# Antibody swaps against the transcriptional repressor TraM

Target, TraM from Agrobacterium fabrum: MESEDATLTKKVELRPLVGLTRGLHPADLEKLTIDAIRAHRRLVEKADELFQALPESYKSGKEVGGPQHLCYIEASIEMHAQMSAVSTLISILGYIPNATVN

Starting antibody Fv: VH: QVQLQQSGPRLVRPSQTLSLTCAISGDSNKSQFISYSWIRQSPSRGLEWLGRTYMYYRWQNDYAVSVKSRITVNPDTSRNQFTLQLNSVTPEDTALYYCARVRGPDWLFSKGFDYWGQGTLVTVSS VL: QSALTQPASVSGSPGQSITISCTGTSSDVGQYMLVSWYQQHPDKAPKVLLYEDDKRASGVSSRFSGSKSGNTASLTISGLQAEDQADYHCSSLGEDGTWVFGGGTKLTVL

Co-folded model of the target and the binder:
């Protein structure tokens, strides 16, 4: 119990999710994971759109800062954080679930 | 408009290093939403992905297990290009080599290889 | 010996519909793993037809459609035309960051 959970948490990015999902039925854990995958897809689209809307000087790294650039960075942070959650949930679930949706 | 222009030798001797270059125009190789790959094609194996390079927080690479010990993909941001080096080639490495672009930051979101170079046929023989 | 299995060849007559399958493991062709499809005419580089299982790339005819069920993805070409004669490839990106391609399918239009 304790040693298996500790071993699993050494392999995962968001270790608190191991405790939060402890004891869930597989179907409930699957639903959480599928929903997280769908949320990640939306966040990728948002961040990509914000990157494409940046002036060329920001895309190349010649300029930084300001409200538009920060908006992109915030979306990028959300996207990467969500990917860490998805990766962790897949590790806890033990397999990659079939998501029916795009 | 994005274009990928390949260059490099067409004949390589066994045990030597195959080296190819892909020059990128109309695009930047510094986006976390874009990655560049080398793919080869032969009658016996079809299309075979070899490896990629991408800019996450630093340049990183992923390589196919079959070539991992022999392959290096190097970015050159100052010239907006990237190179393939495949060491210790054998006749089994004879193939049509492509560079190609993918849009999407990870395995959950990918729009496939949307731009391809023209292809470089490389023959490995003595 | 591709990780994704496609039939070596398929054929059809003008006006018919044909389907090309691409079968792998659940991690390669599962409902959340994105499959893309490529058309390749002789002496040309592959051209992306579909991505994200069923989304058409820009300029691709609506005669091309995609679907996925279990660990099998399918490309369907309706209203078959002579210019559809080509090689067709499927691909998927694994969670380990590696791409795999199917072995390819030669479509002959009779």
């Amino acid at each position: 119990m304790e040693s298996e959970d500790a071993t699993l948490t050494k392999k995962v990015e968001l270790r608190p999710l191991v405790g939060l999902t402890r004891g869930l039925h597989p179907a409930d854990l699957e639903k959480l994971t599928i929903d997280a995958i769908r949320a990640h897809r939306r966040l990728v689209e948002k961040a990509d759109e914000l990157f494409q809307a940046l002036p060329e000087s920001y895309k190349s790294g010649k300029e930084v800062g300001g409200p538009q650039h920060l908006c992109y960075i915030e979306a990028s942070i959300e996207m990467h954080a969500q990917m860490s959650a998805v990766s962790t949930l897949i590790s806890i679930l033990g397999y990659i679930p079939n998501a029916t949706v795009n | 408009q994005v274009q990928l222009q390949q260059s490099g030798p067409r004949l390589v001797r066994p045990s030597q290093t195959l080296s190819l270059t892909c020059a990128i125009s109309g695009d930047s190789n510094k986006s976390q939403f874009i990655s560049y790959s080398w793919i080869r094609q032969s009658p016996s194996r079809g299309l075979e992905w070899l490896g990629r390079t991408y800019m996450y927080y630093r340049w990183q690479n992923d390589y196919a297990v079959s070539v991992k010990s022999r392959i290096t993909v190097n970015p050159d941001t100052s010239r907006n290009q990237f190179t393939l080096q495949l060491n210790s080639v054998t006749p089994e490495d004879t193939a049509l080599y492509y560079c190609a672009r993918v849009r999407g930051p990870d395995w959950l979101f990918s729009k496939g290889f949307d731009y391809w170079g023209q292809g470089t046929l490389v023959t490995v023989s003595s | 010996q591709s990780a994704l299995t496609q039939p070596a060849s398929v054929s059809g007559s003008p006006g018919q519909s044909i389907t090309i399958s691409c079968t792998g493991t659940s991690s390669d062709v599962g409902q959340y793993m994105l499959v893309s499809w490529y058309q390749q005419h002789p002496d040309k580089a592959p051209k992306v037809l579909l991505y994200e299982d069923d989304k058409r790339a820009s300029g691709v005819s609506s005669r091309f459609s995609g679907s996925k069920s279990g660990n099998t993805a399918s490309l369907t070409i309706s209203g078959l035309q002579a210019e559809d004669q080509a090689d067709y490839h499927c691909s998927s990106l694994g969670e380990d960051g590696t791409w795999v391609f199917g072995g390819g399918t030669k479509l002959t239009v009779l």

The site is a largely helical face of TraM and a loop near its C-terminus. At the start, heavy CDR-H1 sits against target Phe51, Tyr72 and His80, CDR-H3 covers the region around target Val44 and Met83, and the light chain meets the loop at target Ile96.

All structures and binding effects here are computed predictions, not measurements. Numbering is sequential along each chain, and "the parent" is the best design so far.

## 1. What does heavy F109I do to affinity for TraM?

It is predicted to lower it, so the parent stays. Heavy Phe109, in CDR-H3, rests on target Arg41, Val44 and Glu45. Isoleucine is smaller and branched, but this variant cannot be placed reliably on the target, so its contacts offer no explanation.

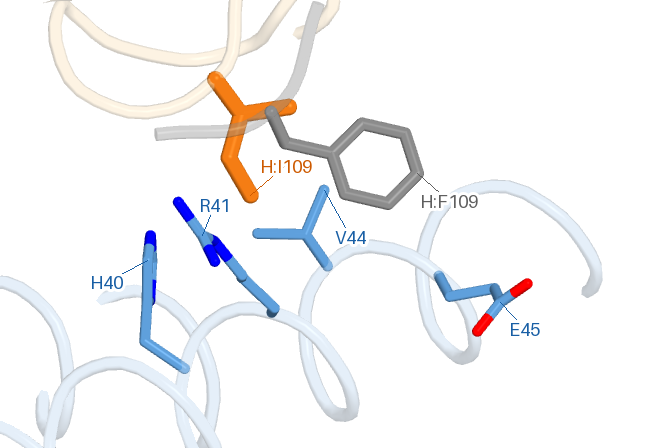
Heavy F109I beside target His40, Arg41, Val44 and Glu45, with the old side chain gray, the new orange and the target's residues blue. Dashes in these pictures mark polar contacts in a single prediction; the text counts only contacts that most of the models share.

## 2. Is binding gained or reduced with heavy M55F and light Q31K?

Predicted binding is gained, and both swaps carry forward. Heavy position 55, in CDR-H2, makes no lasting target contact with either side chain. In CDR-L1, light Gln31 lies along target Asn98 to Thr100, hydrogen-bonding to the latter, whereas Lys31 meets target Gly94.

The binder shifts, and target Arg41 trades a backbone hydrogen bond with light Tyr32 for a salt bridge with light Glu52. That charge pairing may help, but neither swap can be credited alone.

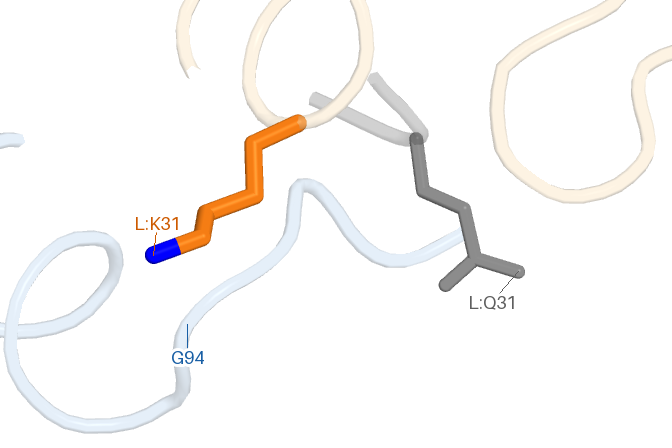
Light Q31K near target Gly94, with the old binder laid onto the new pose.

## 3. How does heavy Q32P change affinity?

It probably lowers predicted affinity, and the swap is dropped. Heavy Gln32, in CDR-H1, hydrogen-bonds to target Tyr72, Ser76 and His80. Proline instead leans on target Phe51 as the binder moves. Its ring has no polar group to replace the amide, which may be the cost.

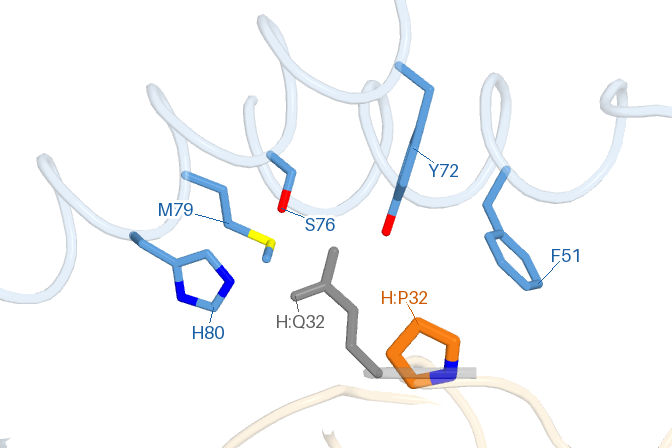
Heavy Q32P among target Phe51, Tyr72, Ser76 and His80.

## 4. Is the variant with light K31H and D96E a poorer binder than the parent?

No, it is modelled as equivalent, and the parent stays. Light Lys31 touches target Gly94, and light Asp96, in CDR-L3, grazes target Lys11. Neither replacement holds a steady contact. The pose adjusts, bringing heavy Phe109 onto target Ile37 and His40, which may offset the losses.

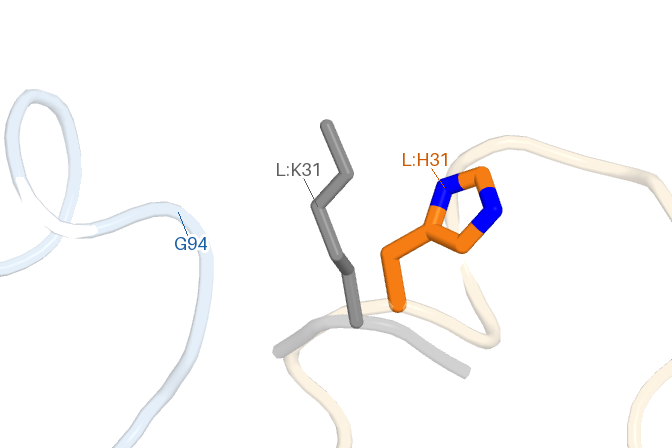
Light K31H near target Gly94.

## 5. Would light E95Y make binding worse or better?

Neither, by prediction, so it is not kept. In CDR-L3, light Glu95 lies against target Lys11, while tyrosine forms a backbone hydrogen bond with that residue. Heavy Arg58 gains a salt bridge to target Glu4, but heavy Tyr56 leaves target His80. The exchanges may simply balance.

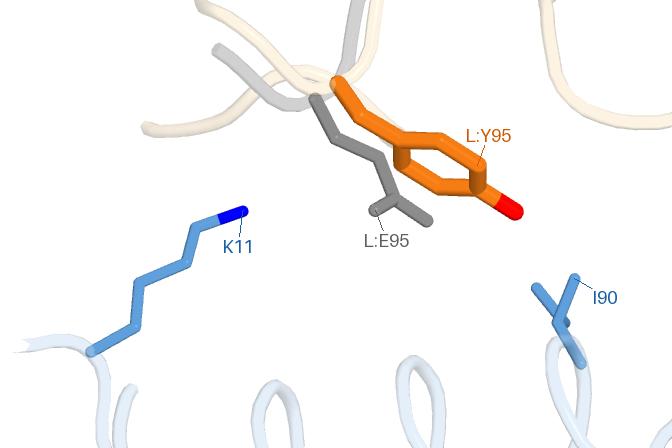
Light E95Y with target Lys11 and Ile90.

## 6. How does heavy P105V stack up against the parent?

It is roughly level in computed binding, and proline stays. At this CDR-H3 position, proline and valine both touch target Val44 and Met79. Either compact, nonpolar side chain appears to suit that hydrophobic patch.

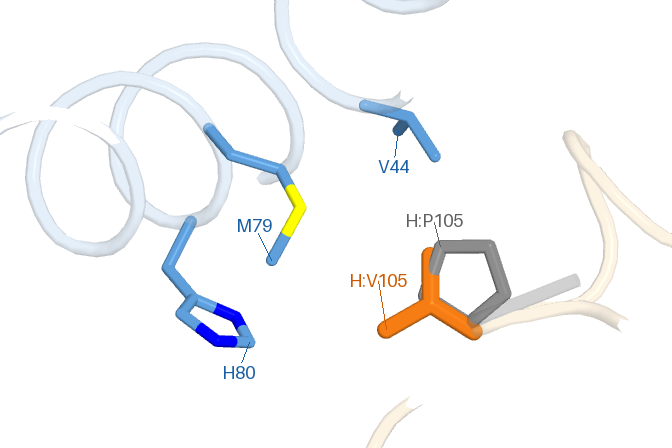
Heavy P105V beside target Val44, Met79 and His80.

## 7. What does light D96E alone do to affinity?

Nothing meaningful: predicted affinity holds steady, and the parent remains. Glutamate keeps the charge but loses aspartate's glancing contact with target Lys11, suggesting that this contact matters little. The binder also shifts, losing the salt bridge from heavy Arg103 to target Asp48 while gaining other CDR-H3 packing.

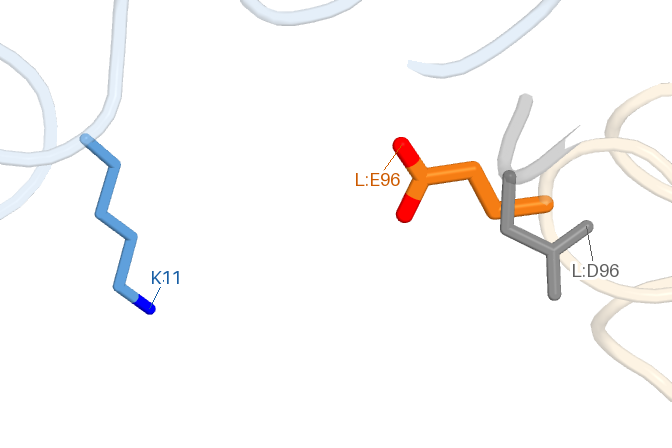
Light D96E near target Lys11.

## 8. Is binding gained or reduced with heavy Y57I and light E52D?

Modelled binding is about unchanged, and neither swap is kept. In CDR-H2, heavy Ile57 retains tyrosine's contact with target Leu8 and adds target Asp5. In CDR-L2, light Asp52 preserves the salt bridge to target Arg41, so the negative charge may matter more there than side-chain length.

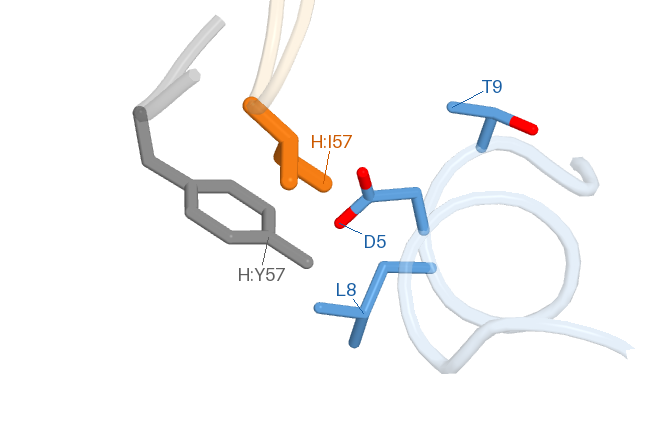
Heavy Y57I beside target Asp5, Leu8 and Thr9.

## 9. How does heavy Y56E change affinity?

It raises predicted affinity, making this the new parent. Heavy Tyr56, in CDR-H2, touches target Leu8 and His80 and hydrogen-bonds to the histidine. The smaller, charged glutamate has no stable target partner. No new contact appears elsewhere, so the contacts do not explain the gain.

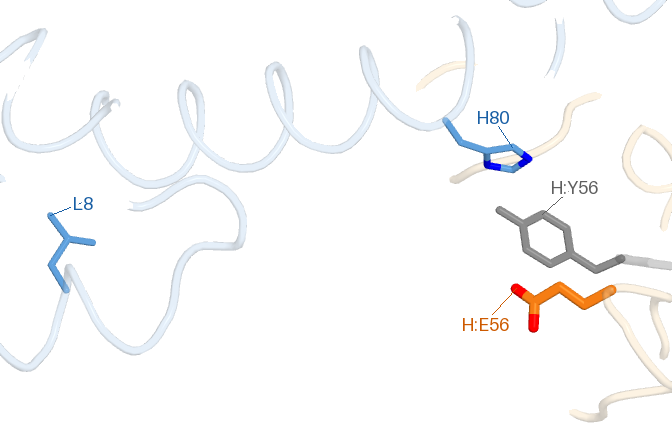
Heavy Y56E with target Leu8 and His80.

## 10. Is the heavy K30Y variant a poorer binder than the parent?

No, it is predicted to be equivalent, and lysine stays. Heavy Lys30, in CDR-H1, only brushes target Phe51 and Ser60, and tyrosine likewise skims target Phe51 and Lys59. The position seems too peripheral for a charge or a ring to matter much.

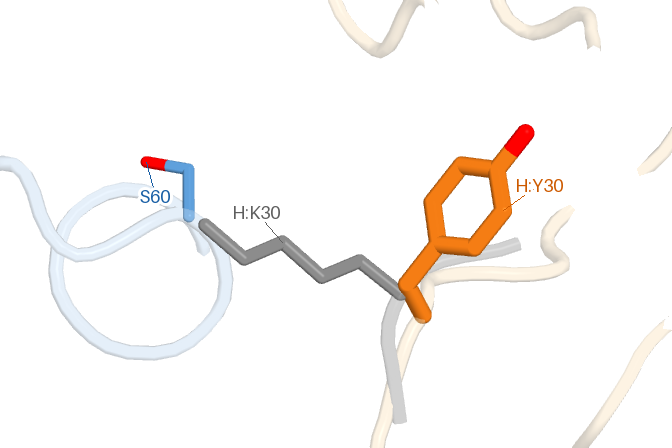
Heavy K30Y near target Ser60.

## 11. Would heavy F109I make the current parent bind worse or better?

Better, by prediction, and the swap carries forward. Heavy Ile109 keeps phenylalanine's contacts with target Arg41 and Val44 and exchanges target Glu45 for His40. Its branched shape may fit this helix more closely in the present pose.

The same swap lowers predicted binding in trial 1, before heavy M55F, heavy Y56E and light Q31K are present. Its effect evidently depends on the surrounding sequence.

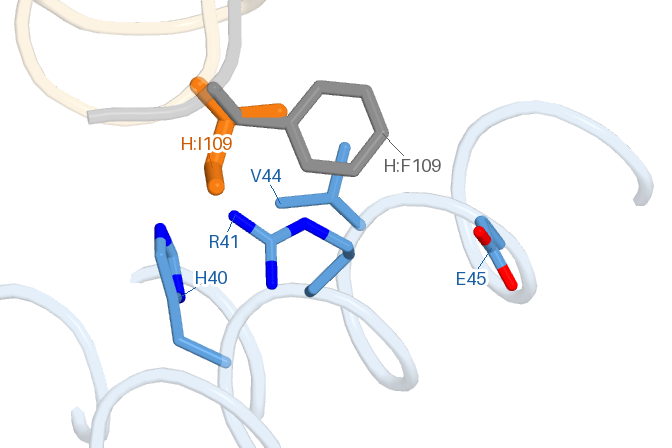
Heavy F109I beside target His40, Arg41, Val44 and Glu45.

## 12. How does the variant with heavy P105V and L108I stack up against the parent?

It falls behind in predicted binding, and both swaps are dropped. Heavy Val105 keeps proline's partners, target Val44 and Met79. Further along CDR-H3, heavy Leu108 nestles against target Ile37, Met83 and Val86, whereas isoleucine meets target Met83, Ile90 and Ile96.

Isoleucine branches closer to the backbone and may fit leucine's niche poorly. Trial 6 also points toward L108I as the cause, though it uses an earlier parent and L108I is never tested alone.

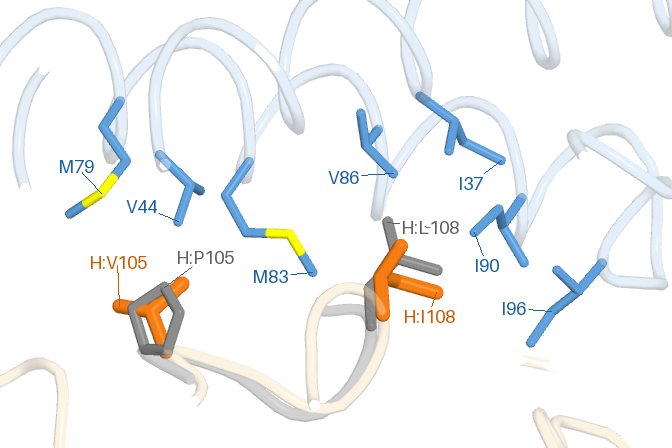
Heavy L108I and P105V among target Ile37, Val44, Met79, Met83, Val86, Ile90 and Ile96.

## 13. What does light K31L do to affinity?

It lowers computed affinity, so lysine stays. In this parent, light Lys31 shares a backbone-to-backbone hydrogen bond with target Ile96. Leucine keeps that bond and adds packing against target Gly94 and Tyr95, so the contacts leave the loss unexplained. A polar side chain may simply suit this spot beside the loop better.

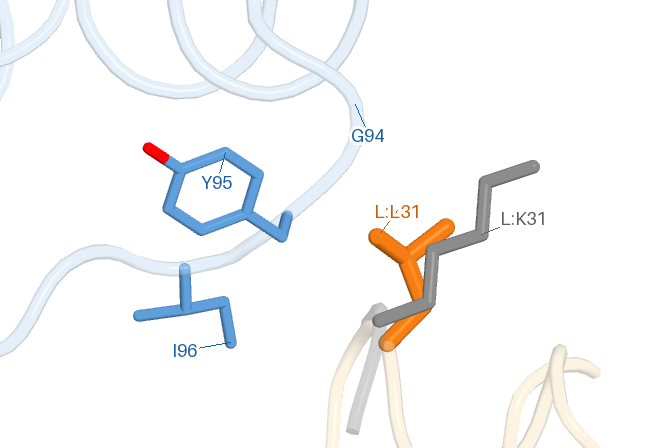
Light K31L beside target Gly94, Tyr95 and Ile96.

## 14. Is binding gained or reduced with heavy Q32N?

Predicted binding is greatly reduced, and glutamine stays. Asparagine carries the same amide on a chain one carbon shorter. It touches target Phe51 and keeps the hydrogen bond to target Tyr72, but loses those to Ser76 and His80. Neighbouring heavy Phe33 also comes away from target Phe51 and Tyr72. Together with trial 3, this suggests that the site needs both glutamine's polar tip and its reach.

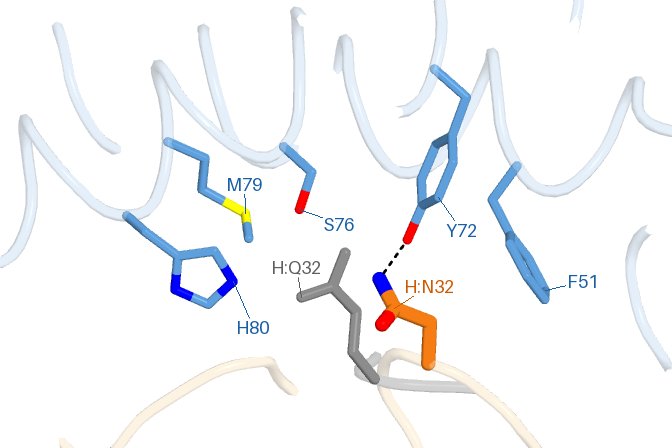
Heavy Q32N among target Phe51, Tyr72, Ser76 and His80.

## Which design comes out best?

The trial 11 design, carrying heavy M55F, Y56E and F109I and light Q31K, is predicted to bind far better than the start. Confidence in its modelled interface is moderate.

Final sequence: VH: QVQLQQSGPRLVRPSQTLSLTCAISGDSNKSQFISYSWIRQSPSRGLEWLGRTYFEYRWQNDYAVSVKSRITVNPDTSRNQFTLQLNSVTPEDTALYYCARVRGPDWLISKGFDYWGQGTLVTVSS VL: QSALTQPASVSGSPGQSITISCTGTSSDVGKYMLVSWYQQHPDKAPKVLLYEDDKRASGVSSRFSGSKSGNTASLTISGLQAEDQADYHCSSLGEDGTWVFGGGTKLTVL

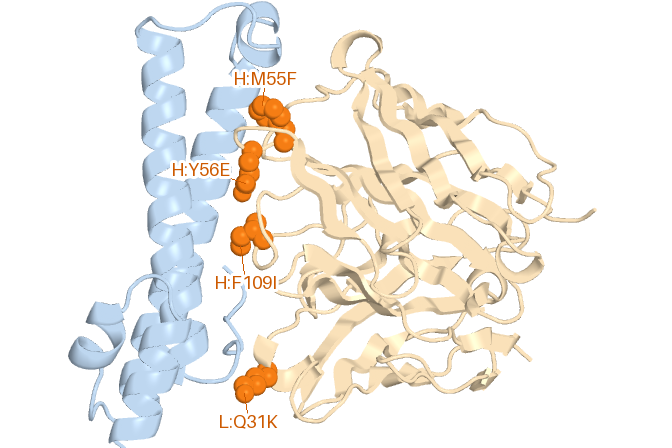
The final complex, with TraM pale blue, the binder pale orange and side chains that differ from the start as orange spheres.

## What does TraM want from a binder?

The predictions favor an interface carried mainly by heavy CDR-H1 and CDR-H3. Heavy Gln32 supplies a long amide for target Tyr72, Ser76 and His80, while aromatic heavy Phe33 covers target Phe51 and Met79. Nonpolar CDR-H3 residues line the helices: a compact one at heavy 105, then Trp107, Leu108 and, with the other retained swaps, Ile109.

Around that core, heavy Arg103 pairs with target Asp48, heavy Asp106 hydrogen-bonds to target His40, and an acid at light 52 meets target Arg41. Glutamate is favored over tyrosine at heavy 56, for unclear reasons.

The predictions argue against shortening heavy Gln32 and probably against proline there. They also disfavor leucine at light 31, and heavy L108I combined with P105V. The swaps tried at heavy 30 and 57 and light 95 and 96 offer little predicted gain.